# An antibody against the strands of MORN repeat-containing protein 5

A single phenylalanine on the target, MORN repeat-containing protein 5, meets three residues from one loop of the starting antibody. The strands around it mix nonpolar side chains with lysines and glutamates. All effects on binding described here, like the structures behind them, are computed rather than measured.

Target sequence: MPAASKKTEKKGGKADAGATILSGVYMFPNGDKYDGEYIQADEGLLRQGYGTHTTVDGLSYYGNWSGDKMNGQGKLLHPSGAIYEGEFVNNMFHGFGKYTWPDGSFYEGNFNENKLEGQGTFTDVKSQVWYGKFTHKAAPGLKFKLCM

Starting antibody Fv: VH: EVQLQESGPSLVKPSQTLSLTCSVTGDSVNLHSLSWIRKFPGNKLEYMGYINILGRTTYHPSLKSRISITRDTSKNQYYLQLNSVTTEDTATYYCARHSDTYWGQGTSVTVSS VL: DIVLTQSPATLSVTPGDSVSLSCRASQSVHPFLHWYQQKSHESPRLLIKYAKILQSGIPSRFSGSGSGTDFTLSINSVETEDFGMYFCQQSFTRNRTFGGGTKLEIK

Folding the sequences together gives this model.
Amino acid sequence: MPAASKKTEKKGGKADAGATILSGVYMFPNGDKYDGEYIQADEGLLRQGYGTHTTVDGLSYYGNWSGDKMNGQGKLLHPSGAIYEGEFVNNMFHGFGKYTWPDGSFYEGNFNENKLEGQGTFTDVKSQVWYGKFTHKAAPGLKFKLCM
Amino acid sequence: EVQLQESGPSLVKPSQTLSLTCSVTGDSVNLHSLSWIRKFPGNKLEYMGYINILGRTTYHPSLKSRISITRDTSKNQYYLQLNSVTTEDTATYYCARHSDTYWGQGTSVTVSS
Amino acid sequence: DIVLTQSPATLSVTPGDSVSLSCRASQSVHPFLHWYQQKSHESPRLLIKYAKILQSGIPSRFSGSGSGTDFTLSINSVETEDFGMYFCQQSFTRNRTFGGGTKLEIK
């Protein structure tokens, strides 16, 4: 997280790596907004704990942060209407998750670095279910820009 | 056509364990993310928990100490176990494919001496 | 837990009327709100997911709207087959919860 204007400061309820968890709102220069937990590090404020990040382009993330990256359980709403719900590692879909396309069809299963990779199921708009091993990129709209 | 059917006892005594089975048929897929939901007298619905396709479970916090959801993928069956039941566990129990698509018919369970 | 408050508890209408059913969440859950219908002696049926996505096989007279904490299920020109219970359900938190329901009944 770059240097930030901090409006409020609250002691967080969660401890991590010897830092005090704080809470507040940060407005990025590009128009993005973060509302949630963070820590003070030598380089500046880092998103850490639970928080919501909204981009100027309309992407929303609700979930866990570690080291200024999306890490842990989270939900990502893309402006196209696509939704990811599940595990994140270093800003990427990774582990078990559910990806829902704008038409309501969805994949549920393993992800590796934003790709559908491993065992999973696909359910189409008519509720037909397909089971298999998936090895393709997730659909358009899964890429996001959270670094400035 | 996919069908889900709950089965198990209709009457259970207090302090006993409620055990229910959900059988999934009519589907070429034998691995589902599956939920258990119950409807109390008075039309209140409670989401009890689910098991995902990787076998990981998520439980309602109020039930976490006494609920177990398991599966046998070779039989396409899913199981609910609720320990130490009381009369407050009297409800219609449903299995459903997780998140939306197909619910079973439900099975009525009464907890009474 | 996120509390979902549905209103009214009972809505009495004549077939052909257009109606709106309300669901209010105790915190923002958009778009993670879904609508179910349950008729007498039947299991629940999903109508709308993610606030506005109409499910296959559900008549186009049903629609969903809303954002933040306030959500609406609309039925344009109620038909006799539509009478029954309607539930909202949130999936924003891992501990999913249902609303208390609205009974739609014939006047």

Antibody residues are marked heavy or light and numbered sequentially along each chain; unmarked residues belong to the target. Each design is made from, and compared with, the working design, meaning the best so far.

## The loops over F96 and K75

What do heavy L31F and heavy S33D do in CDR-H1?

Result: They are predicted to impair binding severely. Heavy L31 rests against Y131 and heavy S33 grazes E108, but the mutant cannot be placed reliably. An aspartate near E108 may be repelled, though the larger ring could also contribute.

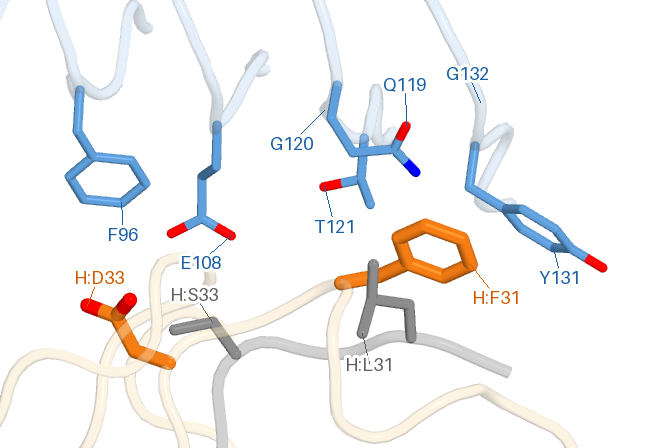
Heavy L31F and S33D near E108 and Y131, with old side chains gray, new ones orange and target residues blue. These views use one predicted model apiece and draw its polar contacts as dashes; the discussion ignores those that don't recur across predictions.

How does heavy S33H fare alongside heavy I53N in CDR-H2?

Result: This design comes out far behind in the prediction. Heavy I53 lies against F96, G120 and T121, a patch that polar asparagine may cover poorly. With no dependable model of the complex, the histidine's share is unknown.

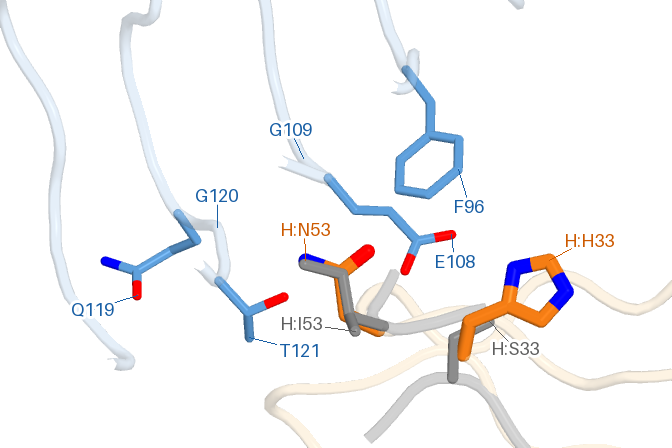
Heavy S33H and I53N with F96, E108, G120 and T121.

What follows from light F32V in CDR-L1 and light Y50L in CDR-L2?

Result: A much weaker binder is expected. Both original rings contact I83 and E85; light F32 also reaches K75, while light Y50 touches T100 and hydrogen-bonds to E85. The mutant's position is uncertain, but its smaller side chains offer neither flat faces nor a hydroxyl.

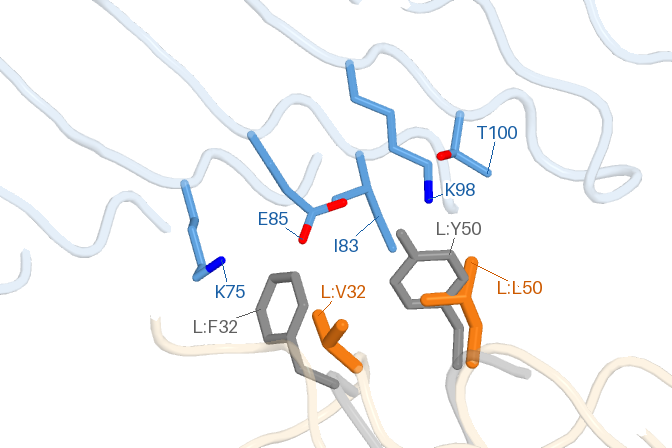
Light F32V and Y50L with K75, I83, E85 and T100.

What happens when CDR-H2 takes two tyrosines, heavy L54Y and heavy R56Y?

Result: The pair is predicted to destabilize the complex greatly. Heavy L54 sits against F96 and N110, and heavy R56 forms a salt bridge with E87. No trustworthy arrangement emerges, perhaps partly because neutral tyrosine cannot preserve that charge pair.

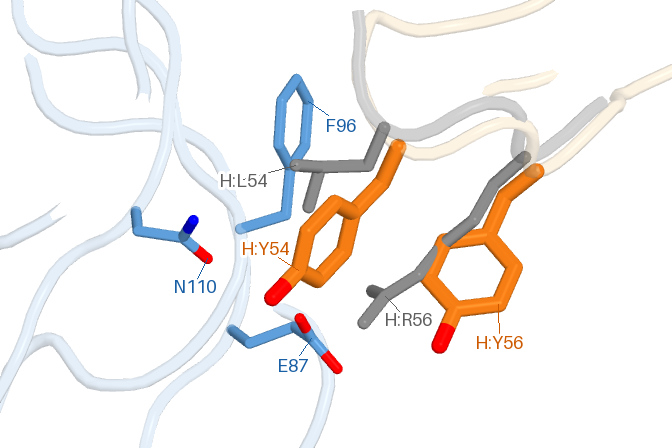
Heavy L54Y and R56Y with E87, F96 and N110.

How does CDR-L3 respond to light S91N and light F92R?

Result: The mutations are predicted to be very damaging. Light S91 hydrogen-bonds to K75 through its backbone, and light F92 leans on Y62 and K75. Arginine would bring positive charge near that lysine, a plausible penalty, although the new contacts are unresolved.

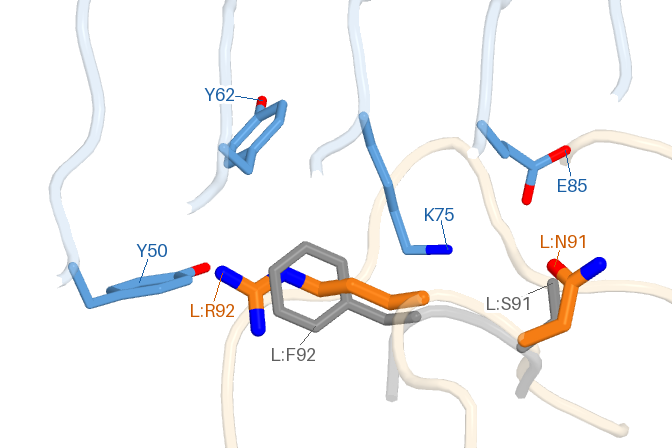
Light S91N and F92R with Y50, Y62, K75 and E85 of the target.

## The rim and positions behind the interface

What is the effect of heavy N52M in CDR-H2 with light S56L in CDR-L2?

Result: The prediction puts this design far behind. Heavy N52 contacts F96, whereas light S56 only skims V125 and K126. The longer methionine might crowd F96, but without a reliable placement neither mutation can be singled out.

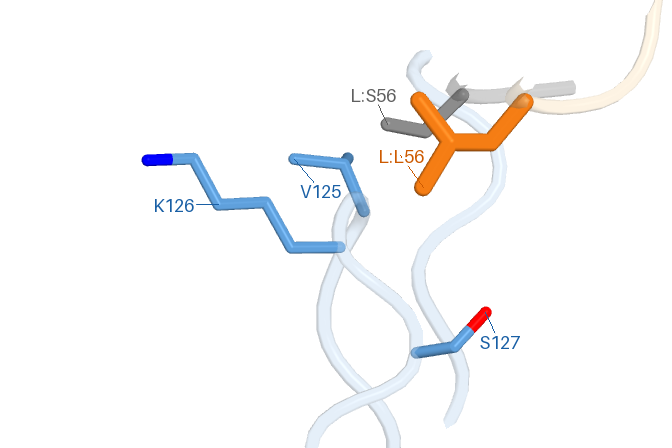
Light S56L with V125, K126 and S127.

What comes of light Q55L in CDR-L2 and light R96E in CDR-L3?

Result: They are predicted to improve binding greatly, and both enter the working design. Neither position holds a steady target contact before or after. Elsewhere, heavy L31 gains a backbone hydrogen bond to T121, heavy H32 meets V129 and light F32 meets Y62, while heavy V29 leaves V129 and Y131. The benefit may be indirect, through loop shape or overall charge.

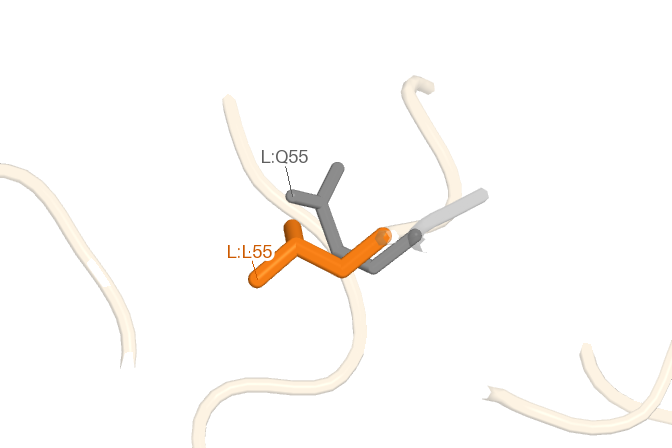
Light Q55L, with no target residue near enough to draw.

## The heavy loops and the light-chain aromatic patch

How do heavy L31T in CDR-H1 and heavy I53F in CDR-H2 compare?

Result: This design is expected to be a weaker binder. Heavy T31 keeps the Y131 contact but loses the backbone bond to T121. Heavy F53 retains F96 and adds E108, G109 and Q119, so wider contact does not guarantee a better prediction.

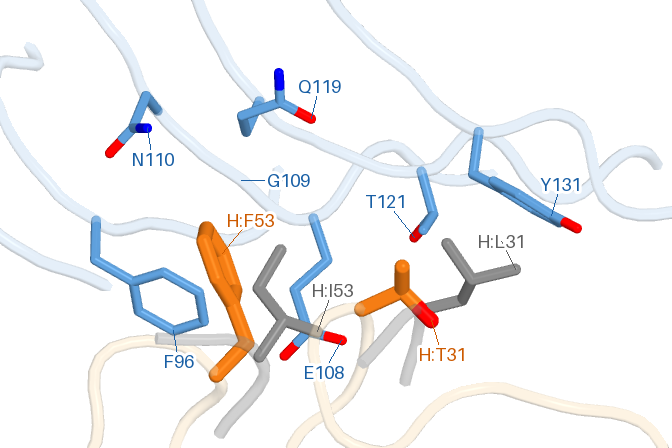
Heavy L31T and I53F with F96, E108, Q119, T121 and Y131.

What if two rings become charged residues, through light F32R and light F92D?

Result: Binding is predicted to be badly impaired. In the working design, light F32 spans Y62, K75, I83 and E85, and light F92 contacts Y62. The mutant has no well-defined position, suggesting that charges substitute poorly for rings despite the charged neighbors.

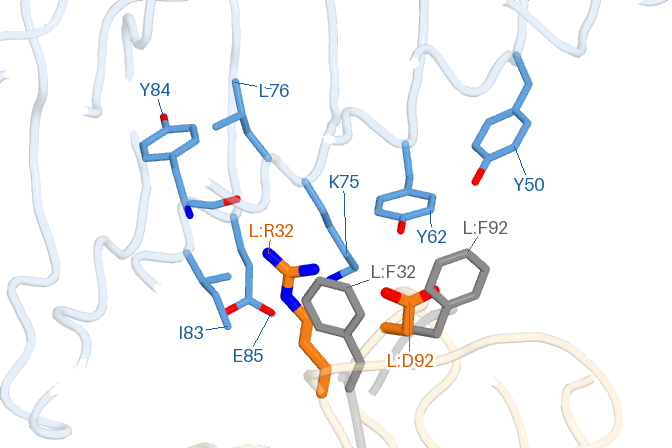
Light F32R and F92D with Y62, K75, I83 and E85.

Where do heavy S99A in CDR-H3 and light S91W in CDR-L3 leave the design?

Result: It falls far behind in the prediction. Heavy S99 contacts F106 and hydrogen-bonds to E108, whereas alanine, lacking the hydroxyl, merely brushes K98. Light W91 keeps the backbone bond to K75 and adds a hydrogen bond to E85. The lost serine contacts or tryptophan's bulk may outweigh that addition.

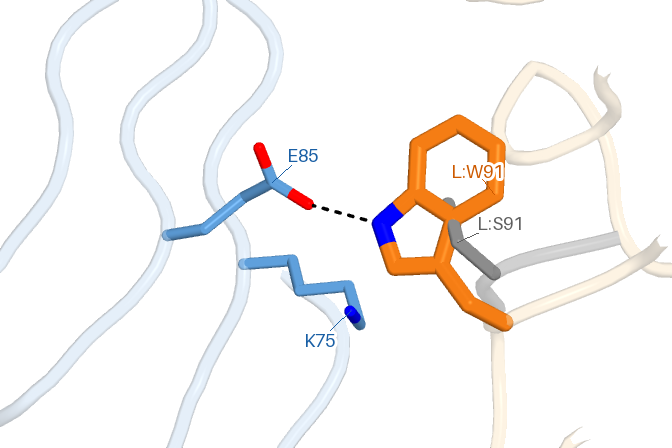
Light S91W with K75 and E85.

What happens when histidines become amides, with heavy H32Q in CDR-H1 and heavy H98N in CDR-H3?

Result: The pair is predicted to be advantageous and joins the working design. Heavy Q32 gives up the V129 contact, while heavy N98 lightly approaches F106, T123, S127 and V129, where histidine has no lasting contact. The heavy L31 bond to T121 and the light F32 contact with Y62 also disappear. These contacts do not readily explain the gain.

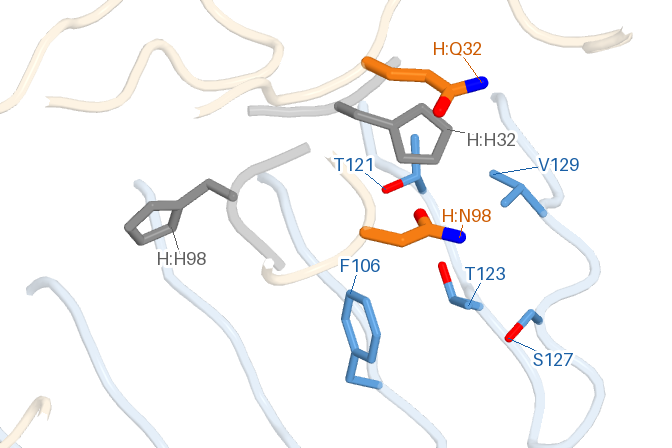
Heavy H32Q and H98N with F106, T123, S127 and V129.

How does CDR-L2 take light I53Y and light S56T?

Result: Strong destabilization of the complex is predicted. Light I53 fits against G104, but tyrosine only grazes G81, and light T56 loses the faint contact with V125 and K126. Light F32 regains Y62 all the same. The backbone exposed at G104 may suit isoleucine better than a long ring.

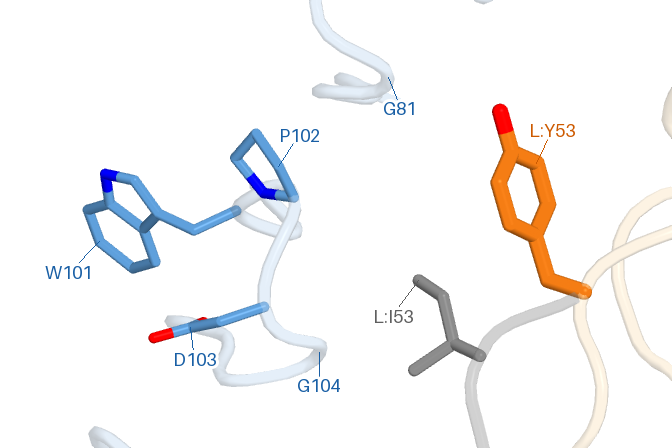
Light I53Y with G81, P102, D103 and G104.

What about the more conservative light F32L and light F92Y?

Result: This too is expected to be a much weaker binder. Light F32 covers K75, I83 and E85, and light F92 meets Y62, but the mutant cannot be docked with confidence. Either the lost ring or the added hydroxyl could disturb the fit.

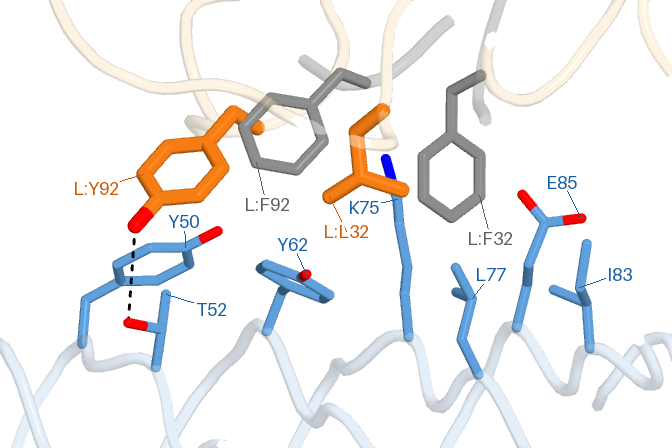
Light F32L and F92Y with Y62, K75, I83 and E85.

How does light F32W combine with light Y50I?

Result: The combination is predicted to be highly damaging. Light W32 contacts Y62, K75 and I83 and hydrogen-bonds to E85. Light I50 keeps only I83, losing T100 and both the packing and the hydrogen bond at E85. Removing tyrosine may be the main cost, but tryptophan is not tested alone.

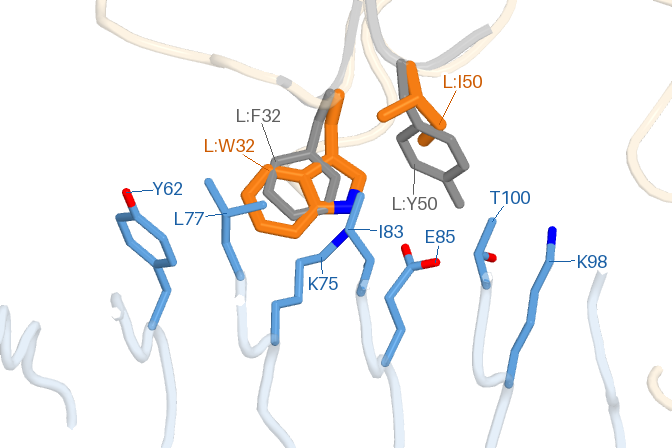
Light F32W and Y50I with Y62, K75, I83, E85 and T100.

What do heavy L31H in CDR-H1 and heavy T101I in CDR-H3 bring?

Result: The design comes out ahead in the prediction and becomes the working design. Heavy H31 stays against Y131 and restores the backbone bond to T121. Heavy I101 brushes S127, as threonine does, and also F106. Better loop placement or extra nonpolar surface could be responsible.

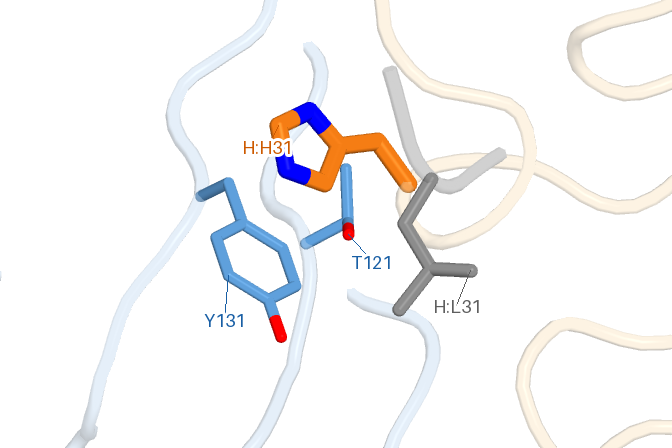
Heavy L31H with T121 and Y131.

What follows from heavy Y102W in CDR-H3 together with light F32D?

Result: They are predicted to impair binding sharply. Heavy W102 trades a hydrogen bond to the S127 backbone for packing against S127 and V129. Light D32 forms a salt bridge with K75 but leaves I83 and E85, and light Y50 loses its hold on E85, possibly because the new acid repels that glutamate. New contacts from heavy N98 to T123 and light I53 to D103 apparently do not compensate.

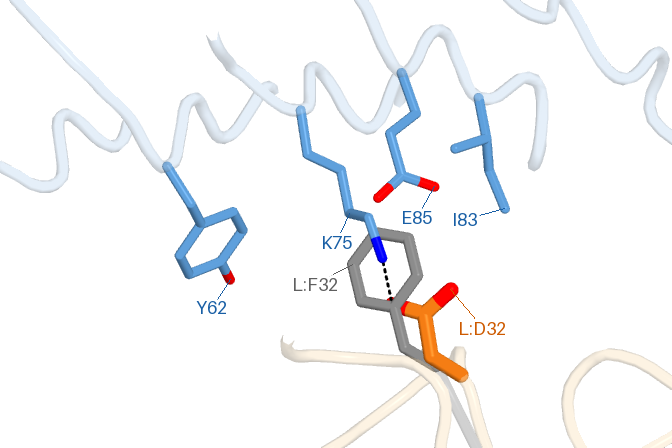
Light F32D with Y62, K75, I83 and E85.

## The whole interface

The best design carries light Q55L and R96E with heavy L31H, H32Q, H98N and T101I. Its interface is modelled confidently, and it is expected to be a much stronger binder than the starting antibody.

Final sequence: VH: EVQLQESGPSLVKPSQTLSLTCSVTGDSVNHQSLSWIRKFPGNKLEYMGYINILGRTTYHPSLKSRISITRDTSKNQYYLQLNSVTTEDTATYYCARNSDIYWGQGTSVTVSS VL: DIVLTQSPATLSVTPGDSVSLSCRASQSVHPFLHWYQQKSHESPRLLIKYAKILLSGIPSRFSGSGSGTDFTLSINSVETEDFGMYFCQQSFTRNETFGGGTKLEIK

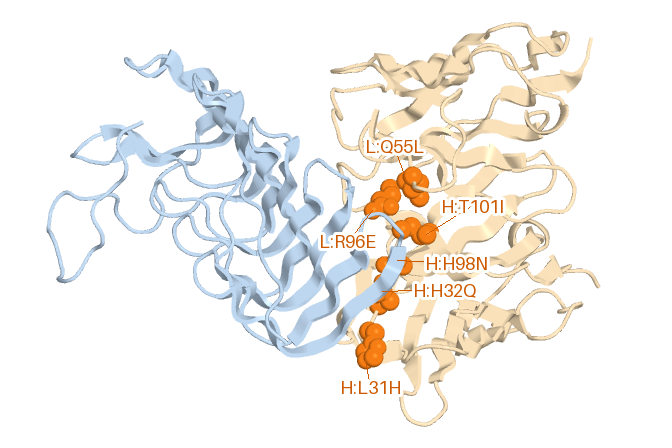
The final complex, with the target pale blue, the antibody pale orange and side chains changed from the start as orange spheres.

On the light chain, the predictions favor rings across Y62, K75, I83 and E85: phenylalanine at light 32 and 92, and tyrosine at light 50 for its hydrogen bond to E85. They also favor keeping light I53 against G104 and a small serine at light 91, whose backbone binds K75.

On the heavy chain, they favor N52, I53 and L54 around the target's F96, with positive heavy R56 opposite E87. Polar groups line the later strands: in the final model, heavy S33 bonds to E108, heavy N98 to T123, heavy S99 to K98 and heavy Y102 to the S127 backbone. Heavy H31 lies against Y131 while its backbone binds T121.

The predictions disfavor designs that swap the light-chain rings for charged or aliphatic residues, add bulk around F96, or remove the E87 salt bridge. They most favor a change away from direct contact, leucine at light 55 with glutamate at light 96. Because every mutation is tested with a partner, each single-position preference remains an inference.